The target was bacterial pyridoxamine 5'-phosphate oxidase.

Target sequence: MAKLTDAIKDLILNPVKEGAWTAQLGWIATVREDGAPNIGPKRSCRIYDDATLIWNENTAGEIMKDIERGSKVAIAFANWDKLDGYRFVGTAEVHKEGKYYDEAVEWAKGKMGAPKAAIVFHIEEVYTLKSGPNAGKRID

Starting nanobody, numbered sequentially along the chain: QVQLVETGGGLVQPGGSLRLSCTASGFNSERSLMTWYRQAPGKQRELVAVIQSGVSFTNYTDSVRGRFTISRDNTKNMVYLQMNSLKPEDTAVYYCNVWDSESWGQGTQVTVSS

Structure prediction before any mutation:
């Protein structure tokens, strides 16, 4: 089971700077039922614990549908100014009630509307995207 | 509704210490990123410290690293900023917030002066 390091947490938990419209987002990639890739950003994608990411699904669109069909999931965070980032590969599950959903509701207060679901992502593989000779290598 | 109330500011000599407190209401989540900012007159708000207690993560802006400590008491829904070795450059209004929230308290004034 792969775990988040302090360096990974620092990249992901870096707050949006004033005036930065290209705030770091979790980019979620899935596989459609026809096998083609799907990708979309989730502003709420965040750390739940050392082995888990979570995001809120307010529209319950195609990313969530792909996950409900059992799609594998990749998630990337990248910082252009640091030429650094990480890619995670793993599995995800949809929660419409229970502790993960309740956490997503609490997290959304003061930020956005209540979610239709919380998506829990279990980290299985970690890759560095840092520019340089090791770019794209697995580091877990 | 999310509300944040900062307390603990005051006037202190250089080298002194203060402990700021932030009472949060309207939410309670260990997975929220709690922050301290400060704003000196005529300056933009700047990040001072962050905490996400669910994964024991803290970080600081370089100018306060080693002098300030952020902590959180989830049972009281409180965030603290222990400020040691205070310098005149630390003079500012200090605000706590939940990351990506537009709700701001009135802040608490810290003045470091001889």
């Amino acid at each position: 089971m792969a775990k988040l390091t302090d360096a990974i947490k620092d990249l992901i938990l870096n707050p949006v700077k004033e005036g930065a419209w290209t705030a770091q987002l979790g980019w979620i990639a899935t596989v459609r039922e026809d096998g083609a890739p799907n990708i979309g950003p989730k502003r709420s994608c965040r750390i739940y614990d050392d082995a888990t990411l979570i995001w809120n699904e307010n529209t319950a669109g195609e990313i969530m549908k792909d996950i409900e069909r059992g799609s594998k999931v990749a998630i990337a965070f990248a910082n252009w100014d640091k030429l650094d980032g990480y890619r995670f590969v793993g599995t995800a599950e949809v929660h419409k009630e229970g502790k993960y959903y309740d956490e997503a509701v609490e997290w959304a207060k003061g930020k956005m509307g209540a979610p239709k679901a919380a998506i829990v992502f279990h980290i299985e593989e970690v890759y560095t995207l840092k520019s340089g000779p090791n770019a794209g290598k697995r580091i877990d | 509704q999310v509300q944040l109330v900062e307390t603990g500011g005051g006037l202190v000599q250089p080298g002194g210490s203060l402990r700021l407190s932030c009472t949060a209401s309207g939410f309670n989540s260990e997975r929220s990123l709690m922050t301290w900012y400060r704003q000196a007159p005529g300056k933009q708000r700047e990040l001072v410290a962050v905490i996400q207690s669910g994964v024991s993560f803290t970080n600081y802006t370089d100018s306060v690293r080693g002098r300030f400590t952020i902590s959180r008491d989830n049972t009281k829904n409180m965030v603290y900023l222990q400020m040691n070795s205070l310098k005149p450059e630390d003079t500012a209004v200090y605000y706590c917030n939940v990351w990506d929230s537009e709700s701001w308290g009135q802040g608490t004034q810290v003045t470091v002066s001889s």

All structures and outcomes described here were predicted rather than measured, and real binding may differ.

## Mutant 1: position 101

The substitution p.Ser101Asn enlarged a CDR3 serine that only grazed target Gly110. When it was applied, binding was predicted to weaken, and the starting design remained the incumbent. The mutant could not be placed reliably on the target, and so marginal a contact offered little explanation.

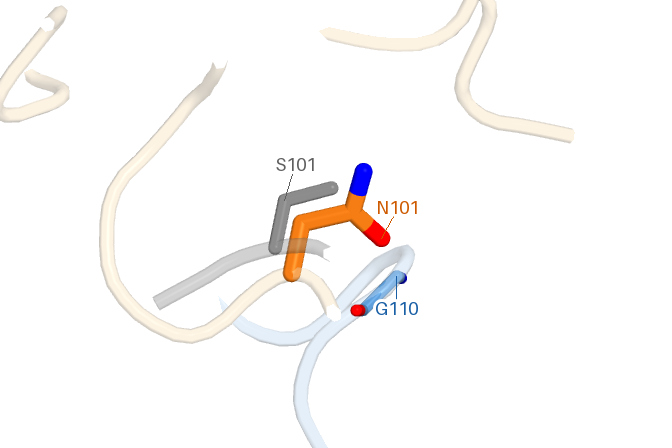
The site of p.Ser101Asn beside target Gly110, with the old side chain in gray, the new one in orange and the target in blue. Dashes in these pictures mark polar contacts in a single prediction; a bond that most other predictions lack is treated as absent in the text.

## Mutant 2: position 33

In CDR1, p.Leu33Met replaced a leucine that rested against target Leu13. The predicted affinity trailed that of the incumbent, and the substitution was dropped. No dependable binding geometry emerged, but a long, flexible methionine may have fitted against the target leucine less well than a branched side chain.

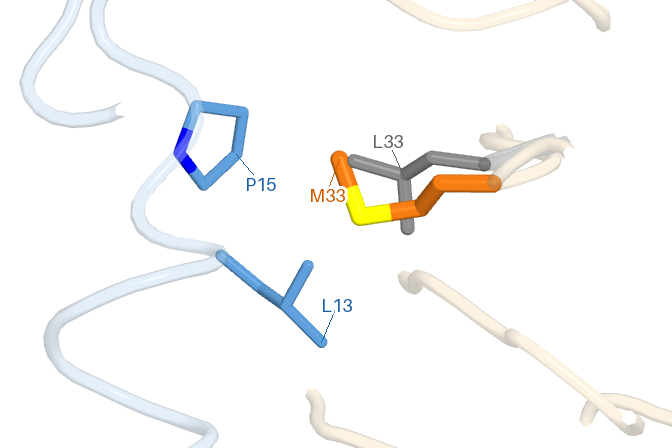
The site of p.Leu33Met, with target Leu13 and Pro15.

## Mutant 3: position 100

With p.Asp100Tyr, CDR3 lost an aspartate that formed a salt bridge with target Arg43 and lay against target Lys111. As modeled, the change appeared to leave binding about the same, and the incumbent stood. The charge may have been dispensable, although the mutant's placement was too uncertain to show what tyrosine did instead.

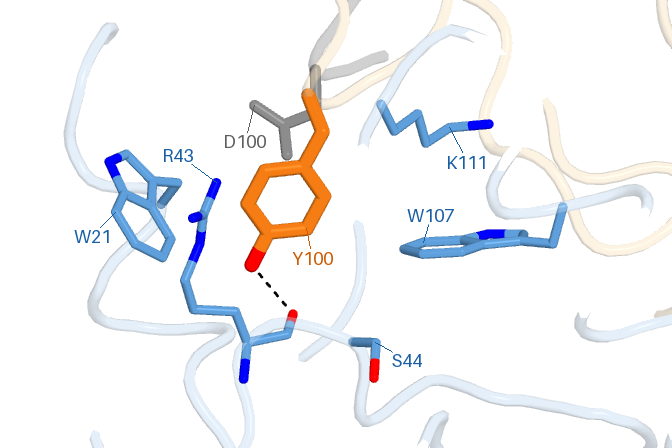
The site of p.Asp100Tyr among target Trp21, Arg43, Trp107 and Lys111.

## Mutant 4: positions 31, 33 and 57

Next came p.Arg31His/p.Leu33Ile/p.Phe57His. In CDR1, Arg31 had hydrogen-bonded to the backbone of target Tyr48 and touched both that residue and target Glu103, while Leu33 met target Leu13. In CDR2, Phe57 had covered target Lys9, Asp10 and Leu13. Binding rose, according to the model, and this mutant became the incumbent.

The nanobody shifted on the target. Its His31 kept the arginine's neighbors but hydrogen-bonded to target Glu103, and its Ile33 stayed on target Leu13. Binder His57 lay against target Asp6, Lys9 and Leu13 and hydrogen-bonded to target Asp10. Nearby, binder Val50 reached target Leu13, and binder Asn59 switched to bonding with the target backbone at Asp10 and Leu13. Histidine's polar ring plausibly suited these partly acidic surfaces, but the comparison could not apportion credit.

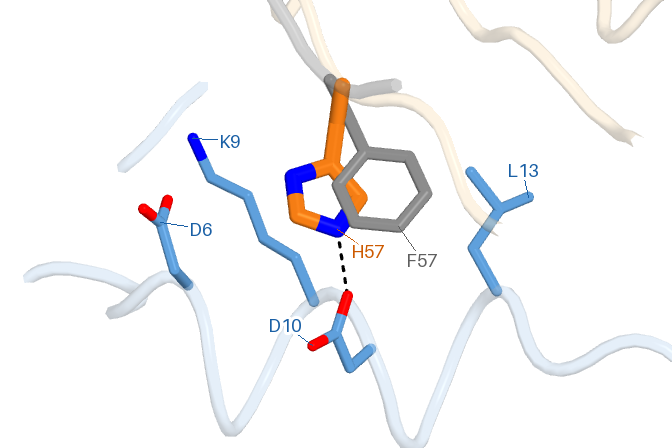
The site of p.Phe57His, with target Asp6, Lys9, Asp10 and Leu13.

## Mutant 5: positions 30, 59 and 103

Of the binder residues altered by p.Glu30Trp/p.Asn59Trp/p.Ser103Gly, Glu30 had brushed target Glu103 and Ser103 had no lasting contact, whereas Asn59 had bonded to the target backbone at Asp10 and Leu13 and touched target Pro15. With these substitutions applied, binding was expected to weaken greatly, and none was kept. No trustworthy complex was obtained. Exchanging the asparagine's backbone bonds for a bulky ring was a plausible cause, though it was not tested alone.

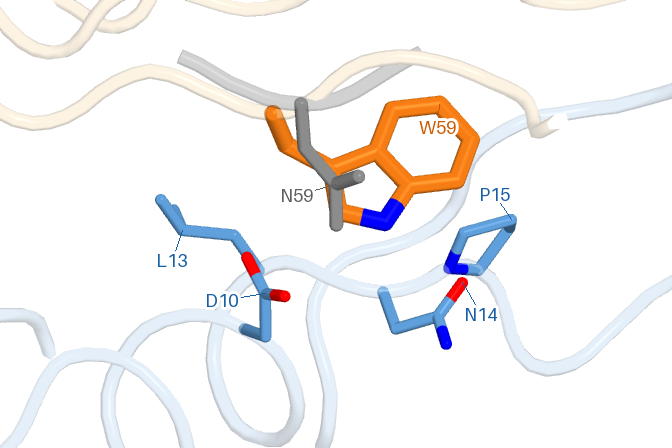
The site of p.Asn59Trp, with target Asp10, Leu13, Asn14 and Pro15.

## Mutant 6: position 99

The CDR3 substitution p.Trp99Tyr replaced a tryptophan lying against target Leu13 and Trp21. The computed affinity exceeded that of the incumbent, and the mutant took its place. The tyrosine touched target Trp21 and Gln24, and its backbone hydrogen-bonded to target Lys111. A smaller, more polar ring may have let the loop settle more comfortably while preserving aromatic packing.

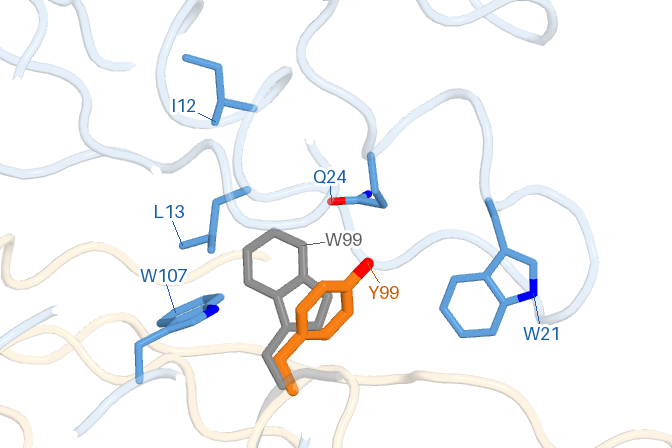
The site of p.Trp99Tyr, with target Leu13, Trp21, Gln24 and Trp107.

## Mutant 7: position 33

The reversion p.Ile33Leu removed an isoleucine that by then contacted both Leu13 and Trp107 of the target. As modeled, it appeared to impair binding severely, so isoleucine stayed. The mutant had no reliable orientation on the target. Because the two residues are isomers, the result pointed to shape: branching close to the backbone probably suited this hydrophobic patch.

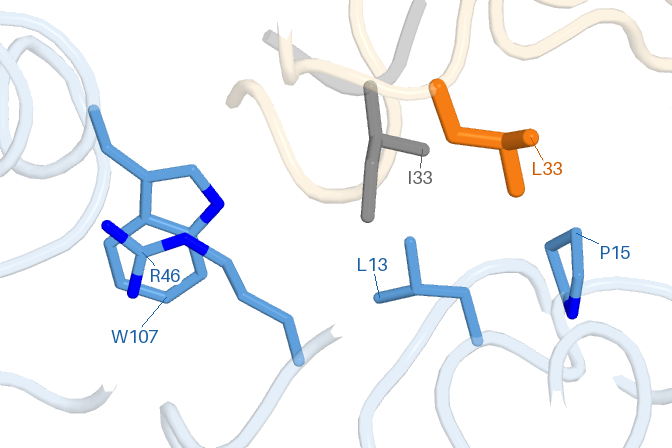
The site of p.Ile33Leu, with target Leu13, Pro15, Arg46 and Trp107.

## Mutant 8: position 55

In CDR2, p.Val55Trp replaced a valine nestled against target Lys9 and Ile47. Binding dropped steeply, according to the model, and the incumbent was retained. The new contacts could not be established, but the indole may have been too large for the space that valine occupied.

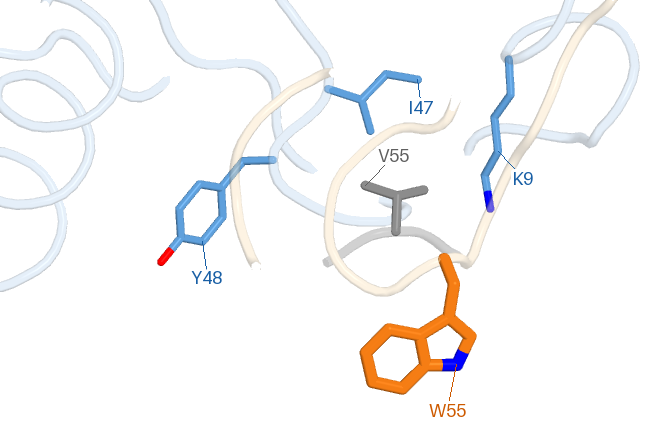
The p.Val55Trp mutant laid onto the incumbent's pose, with target Lys9, Ile47 and Tyr48.

## Mutant 9: position 56

The substitution p.Ser56Gly removed a CDR2 side chain that had no persistent contact with the target. When it was applied, binding was predicted to strengthen, and the mutant became the incumbent.

Glycine made no steady contact either, and the differences lay in CDR1. Binder Asn28 gained a hydrogen bond to target Glu106. Binder His31 touched that glutamate and bonded to target Glu103 in place of the backbone of target Tyr48, its partner in the preceding model, while binder Ser29 let go of both glutamates. Glycine's backbone freedom may have allowed this indirect adjustment.

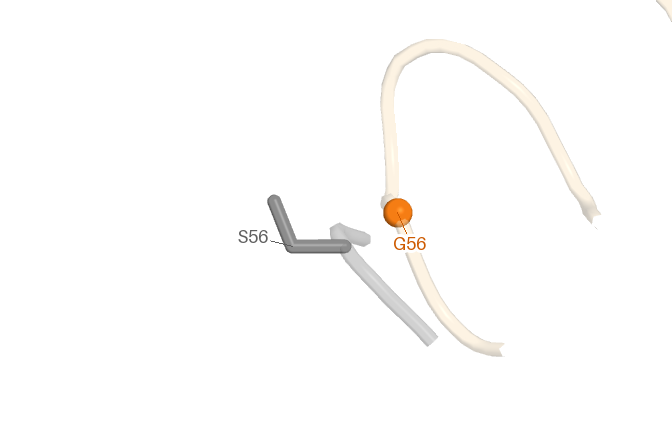
The site of p.Ser56Gly, with no target residue close enough to be drawn.

## Mutant 10: position 55

With p.Val55Tyr, an aromatic ring replaced a valine that now touched only Ile47 of the target. The predicted affinity fell short of the incumbent's, and valine stayed. Tyrosine hydrogen-bonded to target Lys9 and Asp50 and touched target Asp49, but no longer met Ile47; binder Asp100 also lost contact with target Met112. The new polar contacts apparently did not make up for a compact hydrophobic fit.

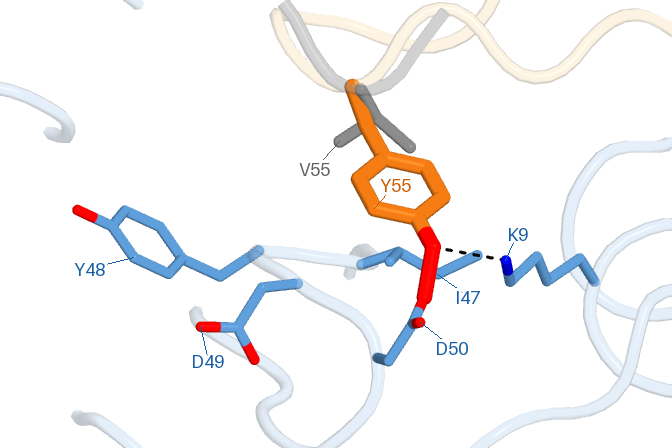
The site of p.Val55Tyr, with target Lys9, Ile47, Asp49 and Asp50.

## Mutant 11: positions 52, 57 and 99

The combination p.Gln52Met/p.His57Lys/p.Tyr99Lys altered well-connected residues. Binder Gln52 had touched target Leu13 and bonded to the backbone of target Ile47, and binder His57 had retained its contacts around target Asp10. Binder Tyr99 by now lay against target Pro15, Arg43 and Trp107, bonding to the Arg43 backbone and, through its own backbone, to target Lys111.

As modeled, the set appeared to impair binding greatly and was discarded. No credible arrangement was found. The loss of ring packing and hydrogen bonds, or lysines placed near positive target residues, could each have contributed.

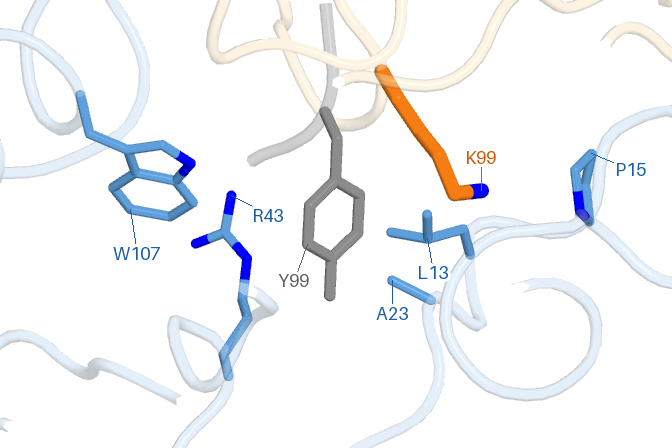
The site of p.Tyr99Lys, with target Leu13, Pro15, Arg43 and Trp107.

## Mutant 12: positions 54, 55 and 101

Before p.Gly54Asn/p.Val55Ile/p.Ser101Asn, binder Gly54 had no stable contact, Val55 touched target Ile47, and the backbone of Ser101 bonded to target Lys17. Binding rose in the model, and all three substitutions entered the incumbent.

In the binder, Asn54 hydrogen-bonded to target Glu103, Ile55 stayed on target Ile47, and Asn101 had no lasting partner. Binder Phe27 and Ser32 engaged target Lys111, while framework residues Tyr37 and Leu47 lost contacts along the target loop from Asn14 to Lys17. Since p.Ser101Asn alone had been unfavorable in the starting design, the CDR2 pair was the likelier source of the gain, though neither was isolated.

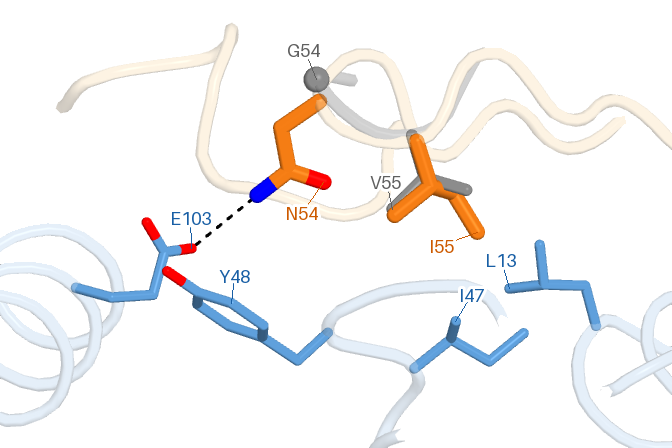
The sites of p.Gly54Asn/p.Val55Ile, with target Leu13, Ile47, Tyr48 and Glu103.

## Mutant 13: positions 29, 32 and 53

Among the binder serines replaced in p.Ser29Phe/p.Ser32Gly/p.Ser53Val, only Ser32 had a steady contact, a hydrogen bond to target Lys111. With the set applied, binding was expected to weaken, and the incumbent stood.

None of the new residues held on to the target. Binder Phe27 left target Lys111, and binder Asn54 lost its bond to target Glu103. Gains elsewhere, including a salt bridge from binder Asp62 to target Lys82, apparently did not compensate.

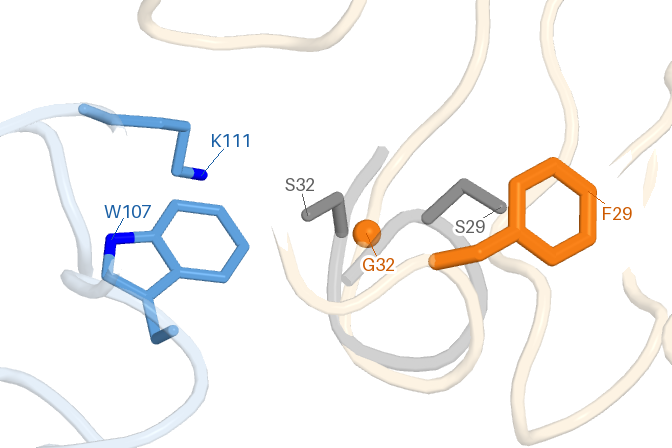
The sites of p.Ser29Phe/p.Ser32Gly, with target Trp107 and Lys111.

## Mutant 14: positions 55, 59 and 100

The substitutions p.Ile55Val/p.Asn59His/p.Asp100Val replaced the isoleucine on target Ile47, the asparagine bonded to the target backbone at Asp10 and Leu13, and the aspartate paired with target Arg43. The computed affinity trailed that of the incumbent, and none was carried forward.

Binder Val55 still met target Ile47. Binder His59 touched target Asp10 and Asn14 without the backbone bonds, and binder Val100 touched target Arg43 and Lys111. That arginine paired with binder Glu102 instead and lost contact with binder Tyr99. As valine at 55 and the loss of Asp100 had seemed tolerable earlier, position 59 was the leading suspect.

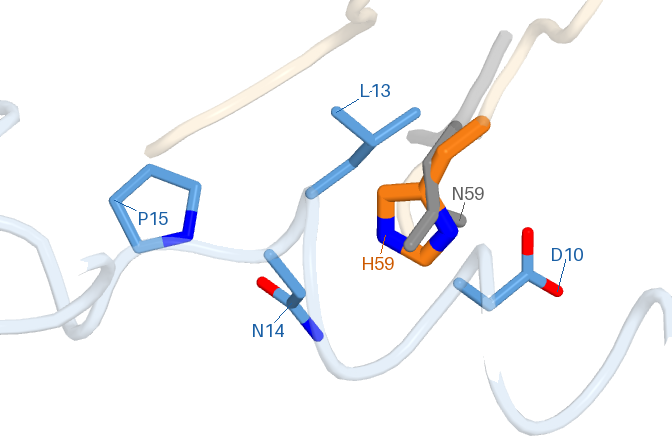
The site of p.Asn59His, with target Asp10, Leu13, Asn14 and Pro15.

## Mutant 15: positions 30, 32 and 53

In p.Glu30Ser/p.Ser32Gly/p.Ser53Val, the only residue replaced that had a steady partner was again binder Ser32, bonded to target Lys111. As modeled, the set appeared to leave binding essentially unaffected, and the incumbent was kept.

Binder Gly32 skimmed target Trp107, and the other new residues made no lasting contact. Binder Val2 moved from target Lys111 to Gly110, and binder Phe27 reached target Trp107, while binder Asn28 and Asn54 lost their bonds to target Glu106 and Glu103. The bonds from positions 32 and 54 thus seemed replaceable, and their loss alone probably did not explain mutant 13.

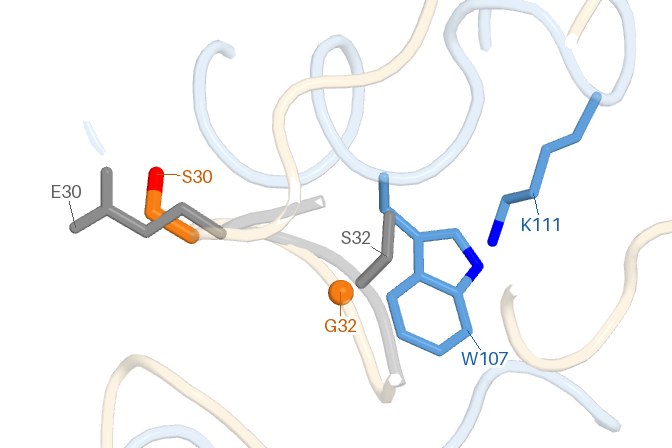
The sites of p.Glu30Ser/p.Ser32Gly, with target Trp107 and Lys111.

## The final design and the target's preferences

Mutant 12 was the best design overall, with predicted binding far better than at the start and a confidently modeled interface. It carried p.Arg31His/p.Leu33Ile/p.Gly54Asn/p.Val55Ile/p.Ser56Gly/p.Phe57His/p.Trp99Tyr/p.Ser101Asn.

Final sequence: QVQLVETGGGLVQPGGSLRLSCTASGFNSEHSIMTWYRQAPGKQRELVAVIQSNIGHTNYTDSVRGRFTISRDNTKNMVYLQMNSLKPEDTAVYYCNVYDNESWGQGTQVTVSS

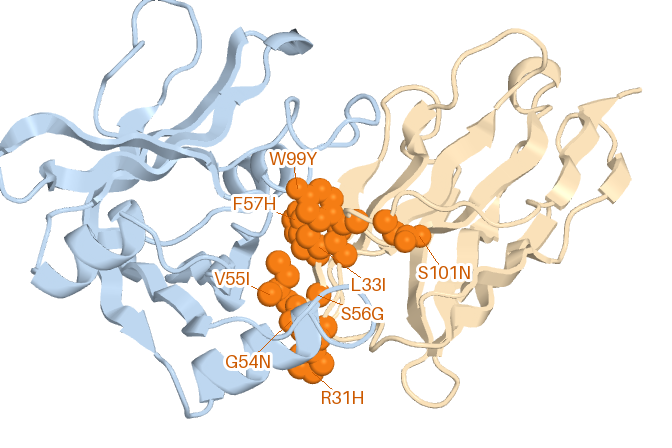
The final complex, with the target in pale blue, the binder in pale orange and the side chains that differ from the start as orange spheres.

The predictions favored compact hydrophobic side chains on the target's nonpolar residues: binder Ile33 against target Leu13 and Trp107, binder Val50 against the same leucine, and isoleucine or valine at binder position 55 against target Ile47. Single substitutions most clearly supported the binder's Ile33, a flexible Gly56, and Tyr99, which finally lay against target Arg43 and Trp107.

Around these, the favored design offered neutral hydrogen-bonding groups to the target's acidic residues: binder His57 to Asp10, His31 and Asn54 to Glu103, and Asn28 to Glu106. The binder's Gln52 and Asn59 amides held the target backbone, although none of these polar residues was tested alone. The salt bridge from binder Asp100 to target Arg43 appeared less essential, on uncertain evidence.

The predictions disfavored large aromatics at binder position 55 and leucine or methionine at 33. They also disfavored, though only in combinations, replacing Asn59 or introducing methionine at 52 and lysines at 57 and 99. On this surface, a close fit of shape appeared to matter more than added bulk.